# Redesigning a nanobody against an HxlR family regulator

The starting design is a nanobody directed at a mostly helical surface of an HxlR family transcriptional regulator from Cyanobacteriota. Every structure and binding outcome described here comes from computational prediction, not from measurement.

Target: MQLSQSRNLPKKIPASQPTVAHIVEHTLGCKWMLEVLRLIRQGINRPGAMTRATEGLTTKVLNERLVDLVNFGIVEKVAYPEIPPRVEYKLTAFGSRFVEILDMIDDLEEYCQSRL

Starting nanobody: QVQLVESGGGLVQAGGSLKVSCAASGRGFSKRNLAWFRQAPGKEREFVSGIYTNGITKYADSVKGRFTISRDNTKNTVSLQMDSLKPEDTAVYYCAASGRELYPTTDEDSFPYWGQGTQVTVSS

Here is the predicted structure of the unmutated complex.
Amino acid sequence: MQLSQSRNLPKKIPASQPTVAHIVEHTLGCKWMLEVLRLIRQGINRPGAMTRATEGLTTKVLNERLVDLVNFGIVEKVAYPEIPPRVEYKLTAFGSRFVEILDMIDDLEEYCQSRL
Amino acid sequence: QVQLVESGGGLVQAGGSLKVSCAASGRGFSKRNLAWFRQAPGKEREFVSGIYTNGITKYADSVKGRFTISRDNTKNTVSLQMDSLKPEDTAVYYCAASGRELYPTTDEDSFPYWGQGTQVTVSS
Repeated sequence: MQLSQSRNLPKKIPASQPTVAHIVEHTLGCKWMLEVLRLIRQGINRPGAMTRATEGLTTKVLNERLVDLVNFGIVEKVAYPEIPPRVEYKLTAFGSRFVEILDMIDDLEEYCQSRL
Repeated sequence: QVQLVESGGGLVQAGGSLKVSCAASGRGFSKRNLAWFRQAPGKEREFVSGIYTNGITKYADSVKGRFTISRDNTKNTVSLQMDSLKPEDTAVYYCAASGRELYPTTDEDSFPYWGQGTQVTVSS
């Protein structure tokens, strides 16, 4: 009896959160999204540092990507109590699991290349 | 995708030594940060020690100088040698692994993989 979640959930409540599959689709479909995630994973986690590290990435596009990543729950915005506040972005627990999916894509790409 | 299994916990008298070990299965061990966390009864889980892909090690202030973390990338193991043990070191010790190619961090949220824990008890 544990195989169906729909027995315990109202059928008509609209989903207010995207599915993981939807998040993956959006992440892979947006230019610069994977690069922004890579920078954060490398510890380059302040917006100014991200634009300086990435030719062609504008502040406007970066901010749009960061908003999406925060709304998806992949990263969180951390403001330090400085004047003016220093802002950094860090992977959440969900985000740490999410990026493992992206690494599996790299694994599959390596498999494809080894067959050639 | 990574499974972690701790071993080596037990009962030891204060002043004694104990070594806990963690065996990992799965891809990419050499590219992951490894860490030990612990949770004493009634307390929040806390960082104990980490060993990172760039060779850096970190220790909580409470264990610095007494504990030594090491890793063996050929055997996919990480170990924590605990010397000069105190009753305050009594806790469940957890092995944790980060995602691949992550910066050094002590933040628990950056470790998606955890072992089941091994009990370490230090008697007076």

Numbering is sequential along each chain, with no antibody scheme. In the nanobody's CDR1, Arg27 lies against target Asp107 and Arg32 forms a salt bridge with target Glu100. In CDR3, Arg100 pairs with target Asp103 and Asp107, while Leu102 and Tyr103 meet target Arg41. Further along that loop, Asp109, Pro112 and Tyr113 follow the target helix from Ala93 to Glu100.

Each variant mutates the nanobody and is compared with the incumbent, the best design so far.

## 1. D109W

The predicted verdict on D109W is detrimental. In CDR3, Asp109 rests against target Ala93 and makes a backbone hydrogen bond with target Ser96. With tryptophan, no reliable placement emerges, perhaps because the large ring fits this spot poorly.

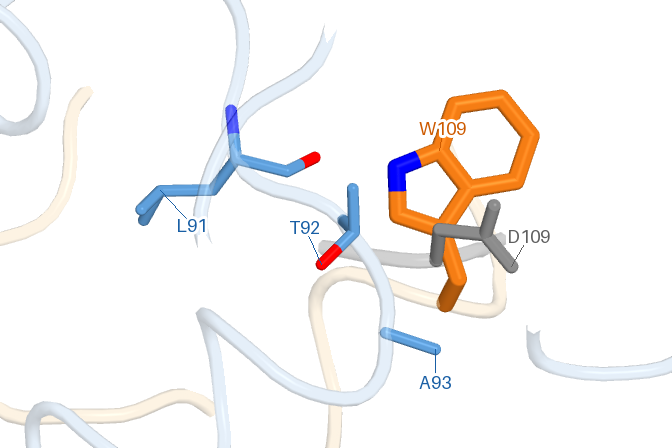
D109W near target Leu91, Thr92 and Ala93, with the old side chain gray, the new one orange and target residues blue. Only one of the repeated predictions is pictured each time, with dashes for its possible hydrogen bonds; the description keeps to bonds found in a majority of the models.

## 2. R32N

The R32N variant shows poorer predicted binding. The short, neutral asparagine cannot reproduce the CDR1 salt bridge to target Glu100, and the pose becomes uncertain. That charge pair probably helps anchor the loop.

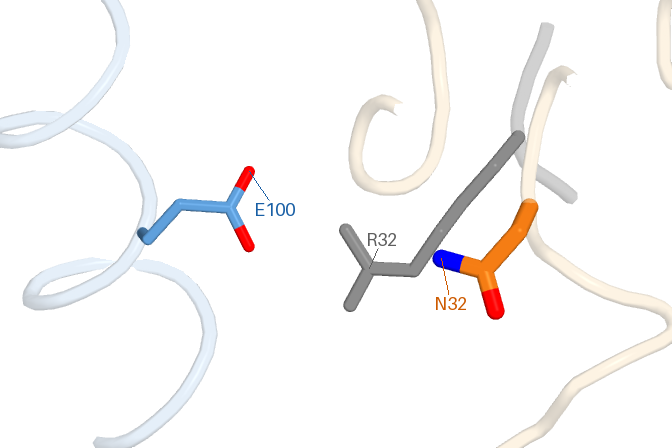
R32N beside target Glu100.

## 3. G99A

The G99A variant is predicted to be a far better binder than the incumbent. Gly99 in CDR3 only grazes target Glu100, whereas alanine sits against it, although nanobody Tyr103 loses contact with target Gln42. The added methyl group may fill a small gap or stiffen the loop. G99A is carried forward.

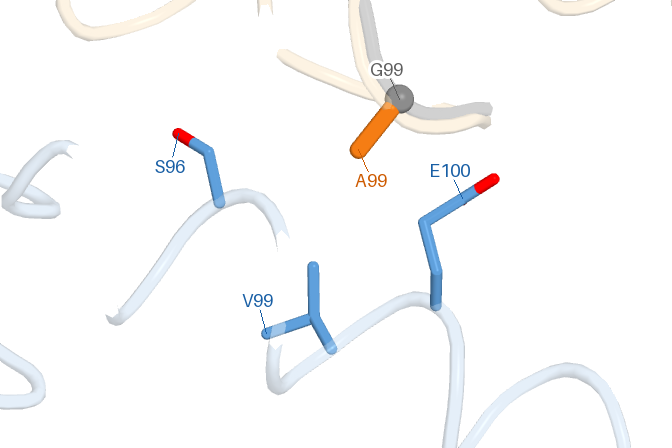
G99A with target Ser96, Val99 and Glu100.

## 4. Y103S/D107S

Relative to the incumbent, Y103S/D107S greatly weakens the modelled association. Ser103 keeps the main-chain hydrogen bond to target Arg41 and touches target Gln42, but loses the ring's packing against target Arg41 and Gly43. Also in CDR3, Ser107 gives up a salt bridge to target Lys90, and Asp109 now lies near the similarly charged target Glu76. Either mutation could be responsible.

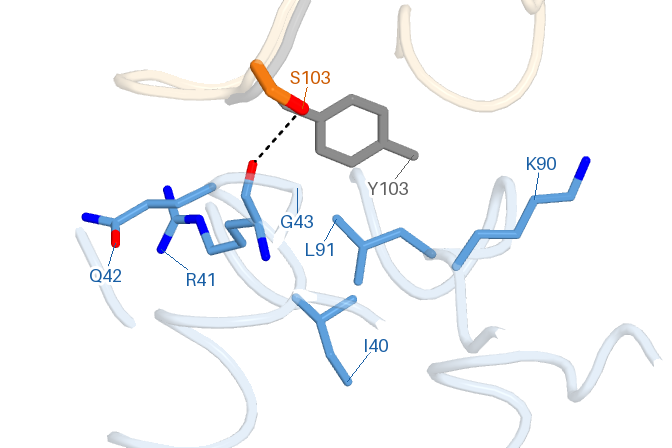
Y103S with target Arg41, Gln42, Gly43 and Lys90.

## 5. R27Y/R100L

Versus the incumbent, R27Y/R100L is expected to bind far worse. Both arginines form salt bridges with target Asp107, and Arg100 also reaches target Asp103. The variant has no dependable pose. Removing both charges from this acidic patch may be costly, but their separate roles are unresolved.

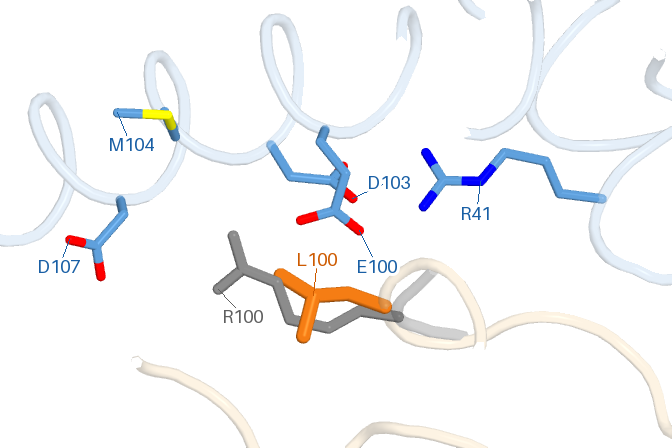
R100L with target Arg41, Glu100, Asp103 and Asp107.

## 6. L102F/D107E

L102F/D107E is computed to be detrimental. Leu102 lies against target Arg41, while the larger phenylalanine meets target Leu91 and Ser96 instead. Nanobody Glu107 retains the negative charge but not the bridge to target Lys90, suggesting that reach and geometry matter alongside charge.

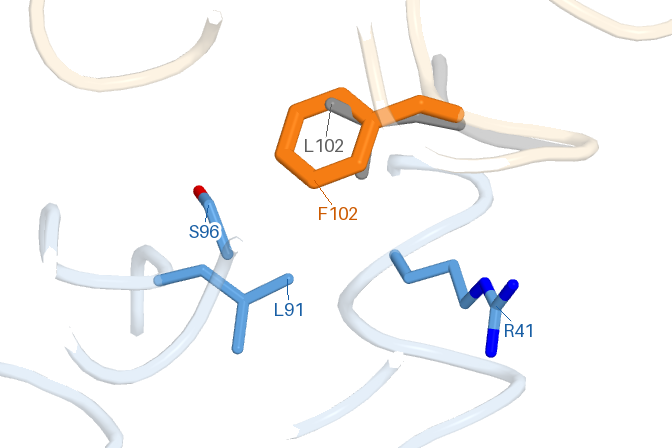
L102F with target Arg41, Leu91 and Ser96.

## 7. R100V/D109L

The R100V/D109L variant shows much poorer predicted binding. Two charged CDR3 residues become hydrophobic, and the nanobody cannot be placed with confidence. Valine cannot pair with target Asp103 or Asp107, and leucine may suit the spot beside target Ala93 poorly.

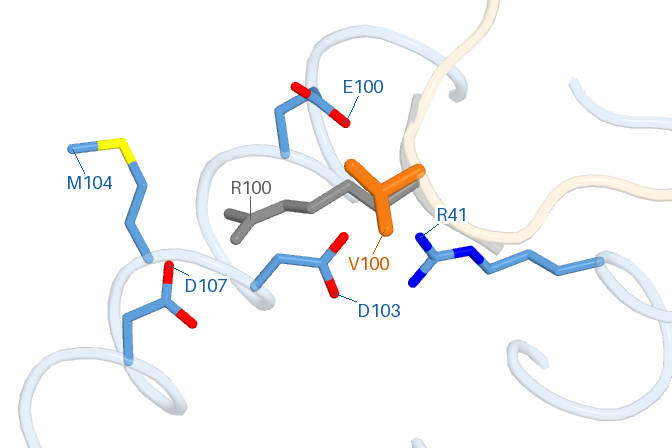
R100V with target Arg41, Glu100, Asp103 and Asp107.

## 8. E101S/D109E

The E101S/D109E variant is modelled as a worse binder than the incumbent. CDR3 position 101 only brushes target Arg41, before and after. Glu109 loses the contacts with target Ala93 and Ser96 and approaches target Glu76. Repulsion there is plausible, though the serine may also contribute.

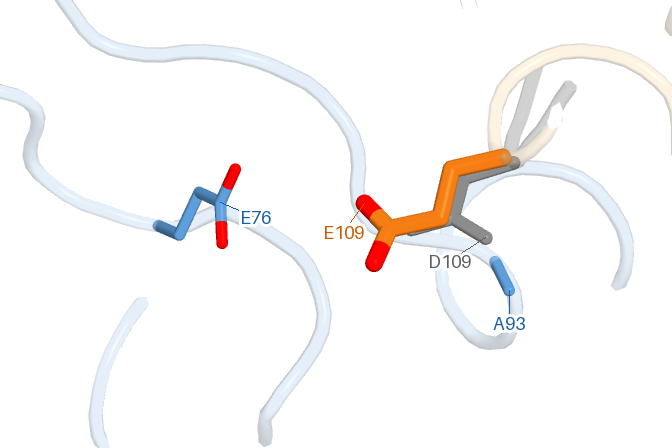
D109E with target Glu76 and Ala93.

## 9. P112D

Relative to the incumbent, P112D sharply weakens the predicted association. Pro112 in CDR3 nestles against target Ser96 and Arg97, with a backbone hydrogen bond to the latter. Aspartate might seem a good partner for that arginine, yet no convincing pose results. Proline's shape and rigidity probably matter more.

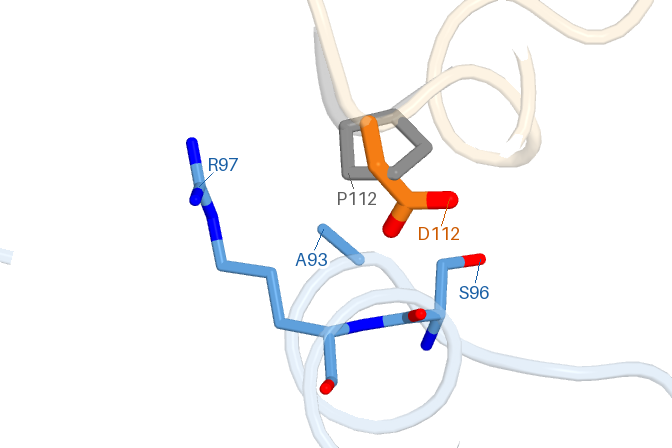
P112D laid onto the earlier design's pose, with target Ala93, Ser96 and Arg97.

## 10. R100Y/Y113N

Versus the incumbent, R100Y/Y113N is predicted to bind better. Tyr100 trades salt bridges for packing against target Asp103 and Asp107, hydrogen bonding to both and keeping the backbone bond to target Arg41. A ring with a polar tip apparently can serve this acidic patch too.

Asn113 preserves the hydrogen bond to target Glu100, which now lies against nanobody Pro112 instead of Ala99 and the old Tyr113 ring. Neither mutation can be credited alone, and both are carried forward.

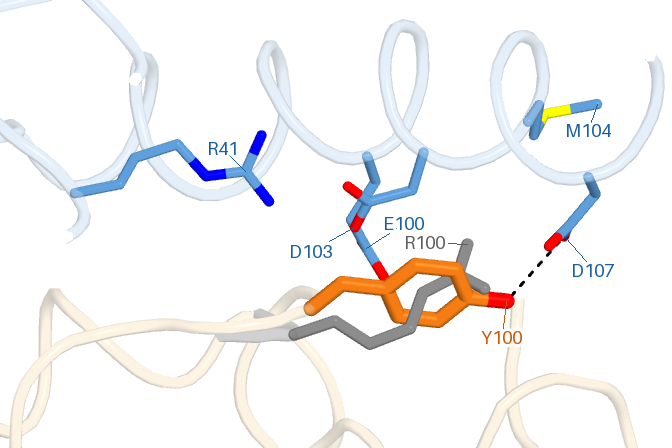
R100Y with target Arg41, Glu100, Asp103 and Asp107.

## 11. L102E/Y103V

The computed verdict on L102E/Y103V is detrimental. Glu102 adds a salt bridge to target Arg41, while Val103 keeps the main-chain bond to that residue and touches target Gln42 and Gly43. These contacts look favorable and do not explain the result.

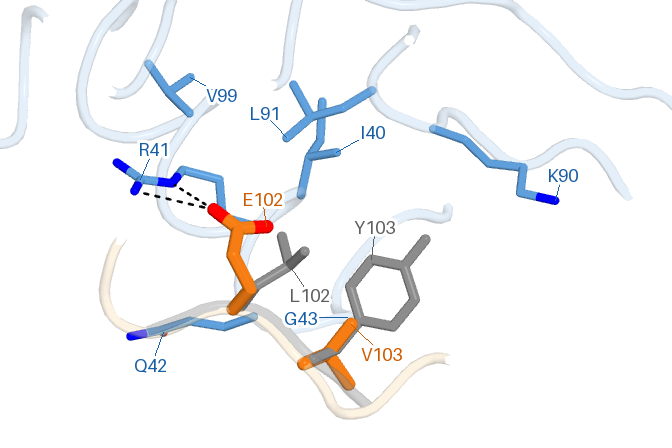
L102E/Y103V with target Arg41, Gln42 and Gly43.

## 12. N113R

The N113R variant shows essentially unchanged predicted binding. Arginine replaces the hydrogen bond to target Glu100 with a salt bridge, but brings positive charge close to target Arg97. The effects may cancel, and the incumbent stays.

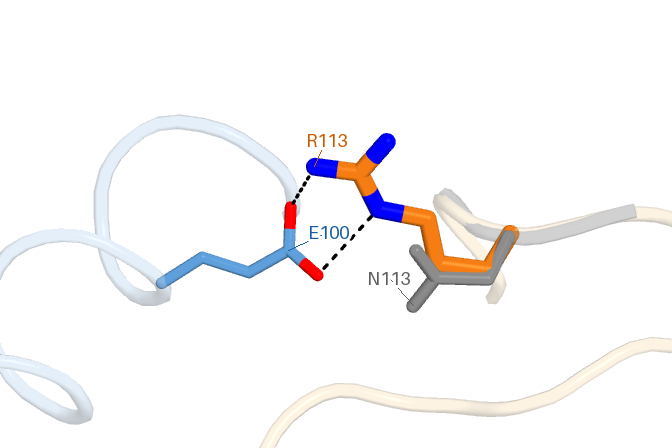
N113R beside target Glu100.

## 13. Y100P/N113Y

The Y100P/N113Y variant is expected to be a far worse binder than the incumbent. Pro100 retains the backbone bond to target Arg41 but leaves target Asp103 and Asp107 for Glu100. Tyr113 meets target Arg97 and Glu100. The pose shifts, separating nanobody Asp107 from target Lys90 and nanobody Asp109 from target Ala93 and Ser96. Because earlier incumbents accommodate Tyr113, proline is the likelier cause.

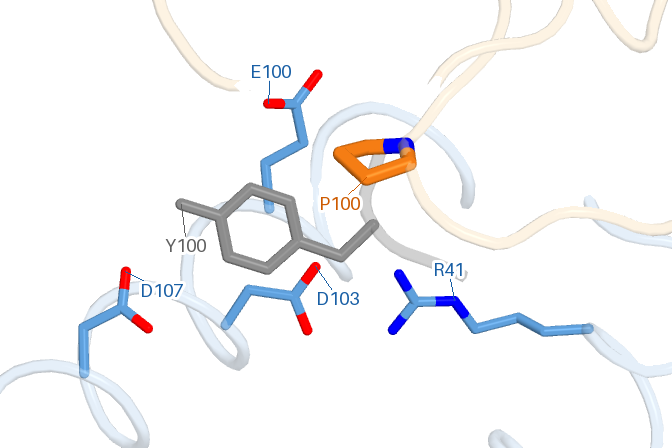
Y100P with target Arg41, Glu100, Asp103 and Asp107.

## 14. R27D/Y103L

Relative to the incumbent, R27D/Y103L greatly weakens the computed association. Arg27 only skims target Asp107 at this stage, but aspartate puts a like charge beside it. Leu103 keeps the main-chain bond to target Arg41 and touches target Gln42 and Gly43, while nanobody Asp107 loses its bridge to target Lys90. Both repulsion and an altered CDR3 fit may contribute.

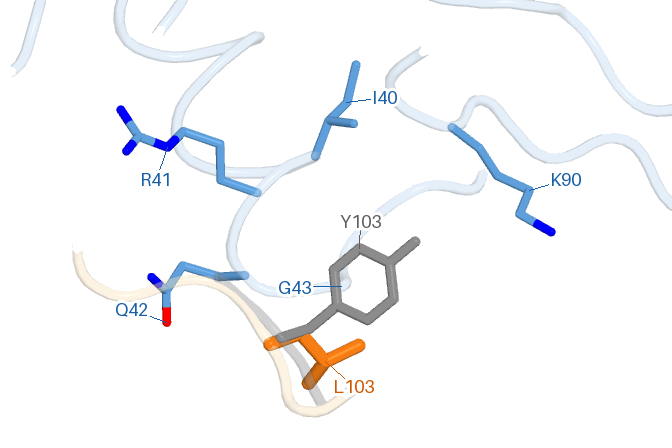
Y103L with target Arg41, Gln42, Gly43 and Lys90.

## 15. K31Y/Y100R

Versus the incumbent, K31Y/Y100R is predicted to bind far worse. It removes the CDR1 lysine that pairs with target Glu110 and the ring lying on target Asp103 and Asp107, leaving no trustworthy pose. Earlier incumbents accommodate Arg100, which casts suspicion on losing Lys31 without isolating it.

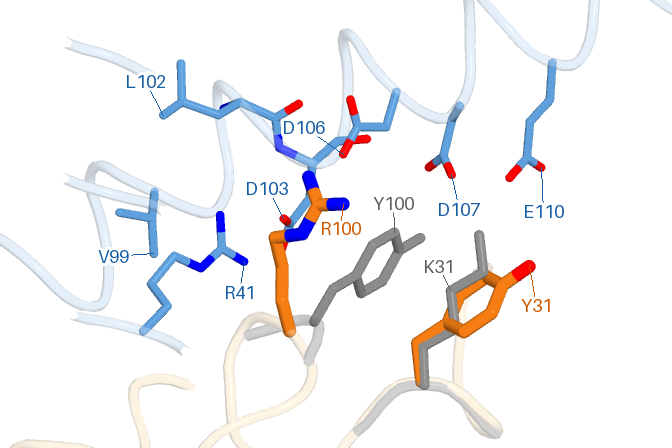
K31Y/Y100R laid onto the earlier design's pose, with target Arg41, Asp103, Asp107 and Glu110.

## 16. L102I/N113R

The predicted verdict on L102I/N113R is beneficial. Ile102, like leucine, rests against target Arg41. Arg113 both lies against target Glu100 and forms a salt bridge with it, still near target Arg97. Nanobody Lys31 gains a bridge to target Asp107, although nanobody Glu101 approaches the similarly charged target Asp106. Since N113R alone is neutral, the gain probably comes from isoleucine or the combination. Both mutations are kept.

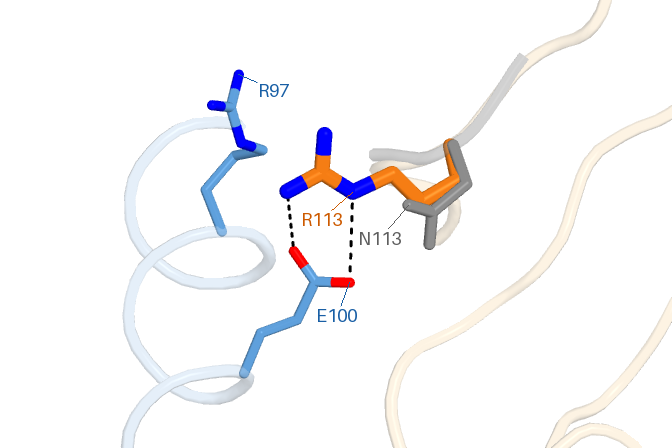
N113R with target Arg97 and Glu100.

## The resulting design

The best design overall is G99A/R100Y/L102I/Y113R. It has a confidently modelled interface and is predicted to bind far better than the start.

Final nanobody: QVQLVESGGGLVQAGGSLKVSCAASGRGFSKRNLAWFRQAPGKEREFVSGIYTNGITKYADSVKGRFTISRDNTKNTVSLQMDSLKPEDTAVYYCAASAYEIYPTTDEDSFPRWGQGTQVTVSS

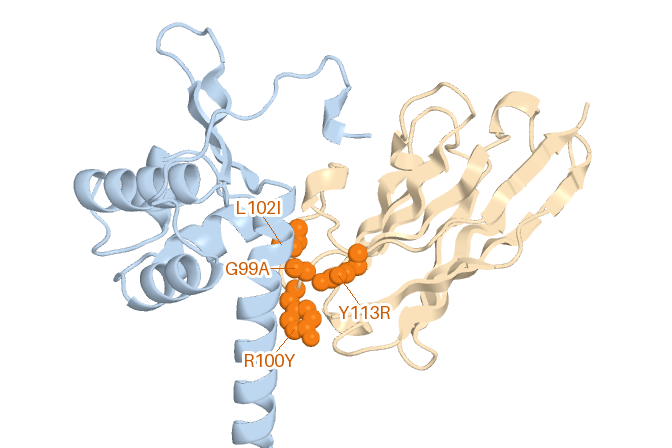
The final complex, with the target pale blue, the nanobody pale orange and side chains that differ from the start as orange spheres.

## What the predictions favor

Along the target's acidic helix, from Glu100 to Glu110, the predictions favor positive CDR1 side chains (Arg27, Lys31 and Arg32) and a large hydrogen-bonding residue at nanobody position 100, such as tyrosine. Position 113 can engage target Glu100 through tyrosine, asparagine or arginine. Alanine is strongly preferred to glycine at position 99.

Around target Arg41, they favor a branched aliphatic residue at nanobody position 102 and tyrosine at 103. The short nanobody Asp107 suits target Lys90, while Asp109 and Pro112 fit the target helix from Ala93 to Arg97.

The clearest changes to avoid are asparagine at nanobody position 32, tryptophan at 109 and aspartate at 112. Paired mutations also caution against aliphatic residues or proline at 100, smaller residues at 103, longer acids at 107 or 109, and removing positive charge from CDR1. An added salt bridge alone does not ensure better predicted binding.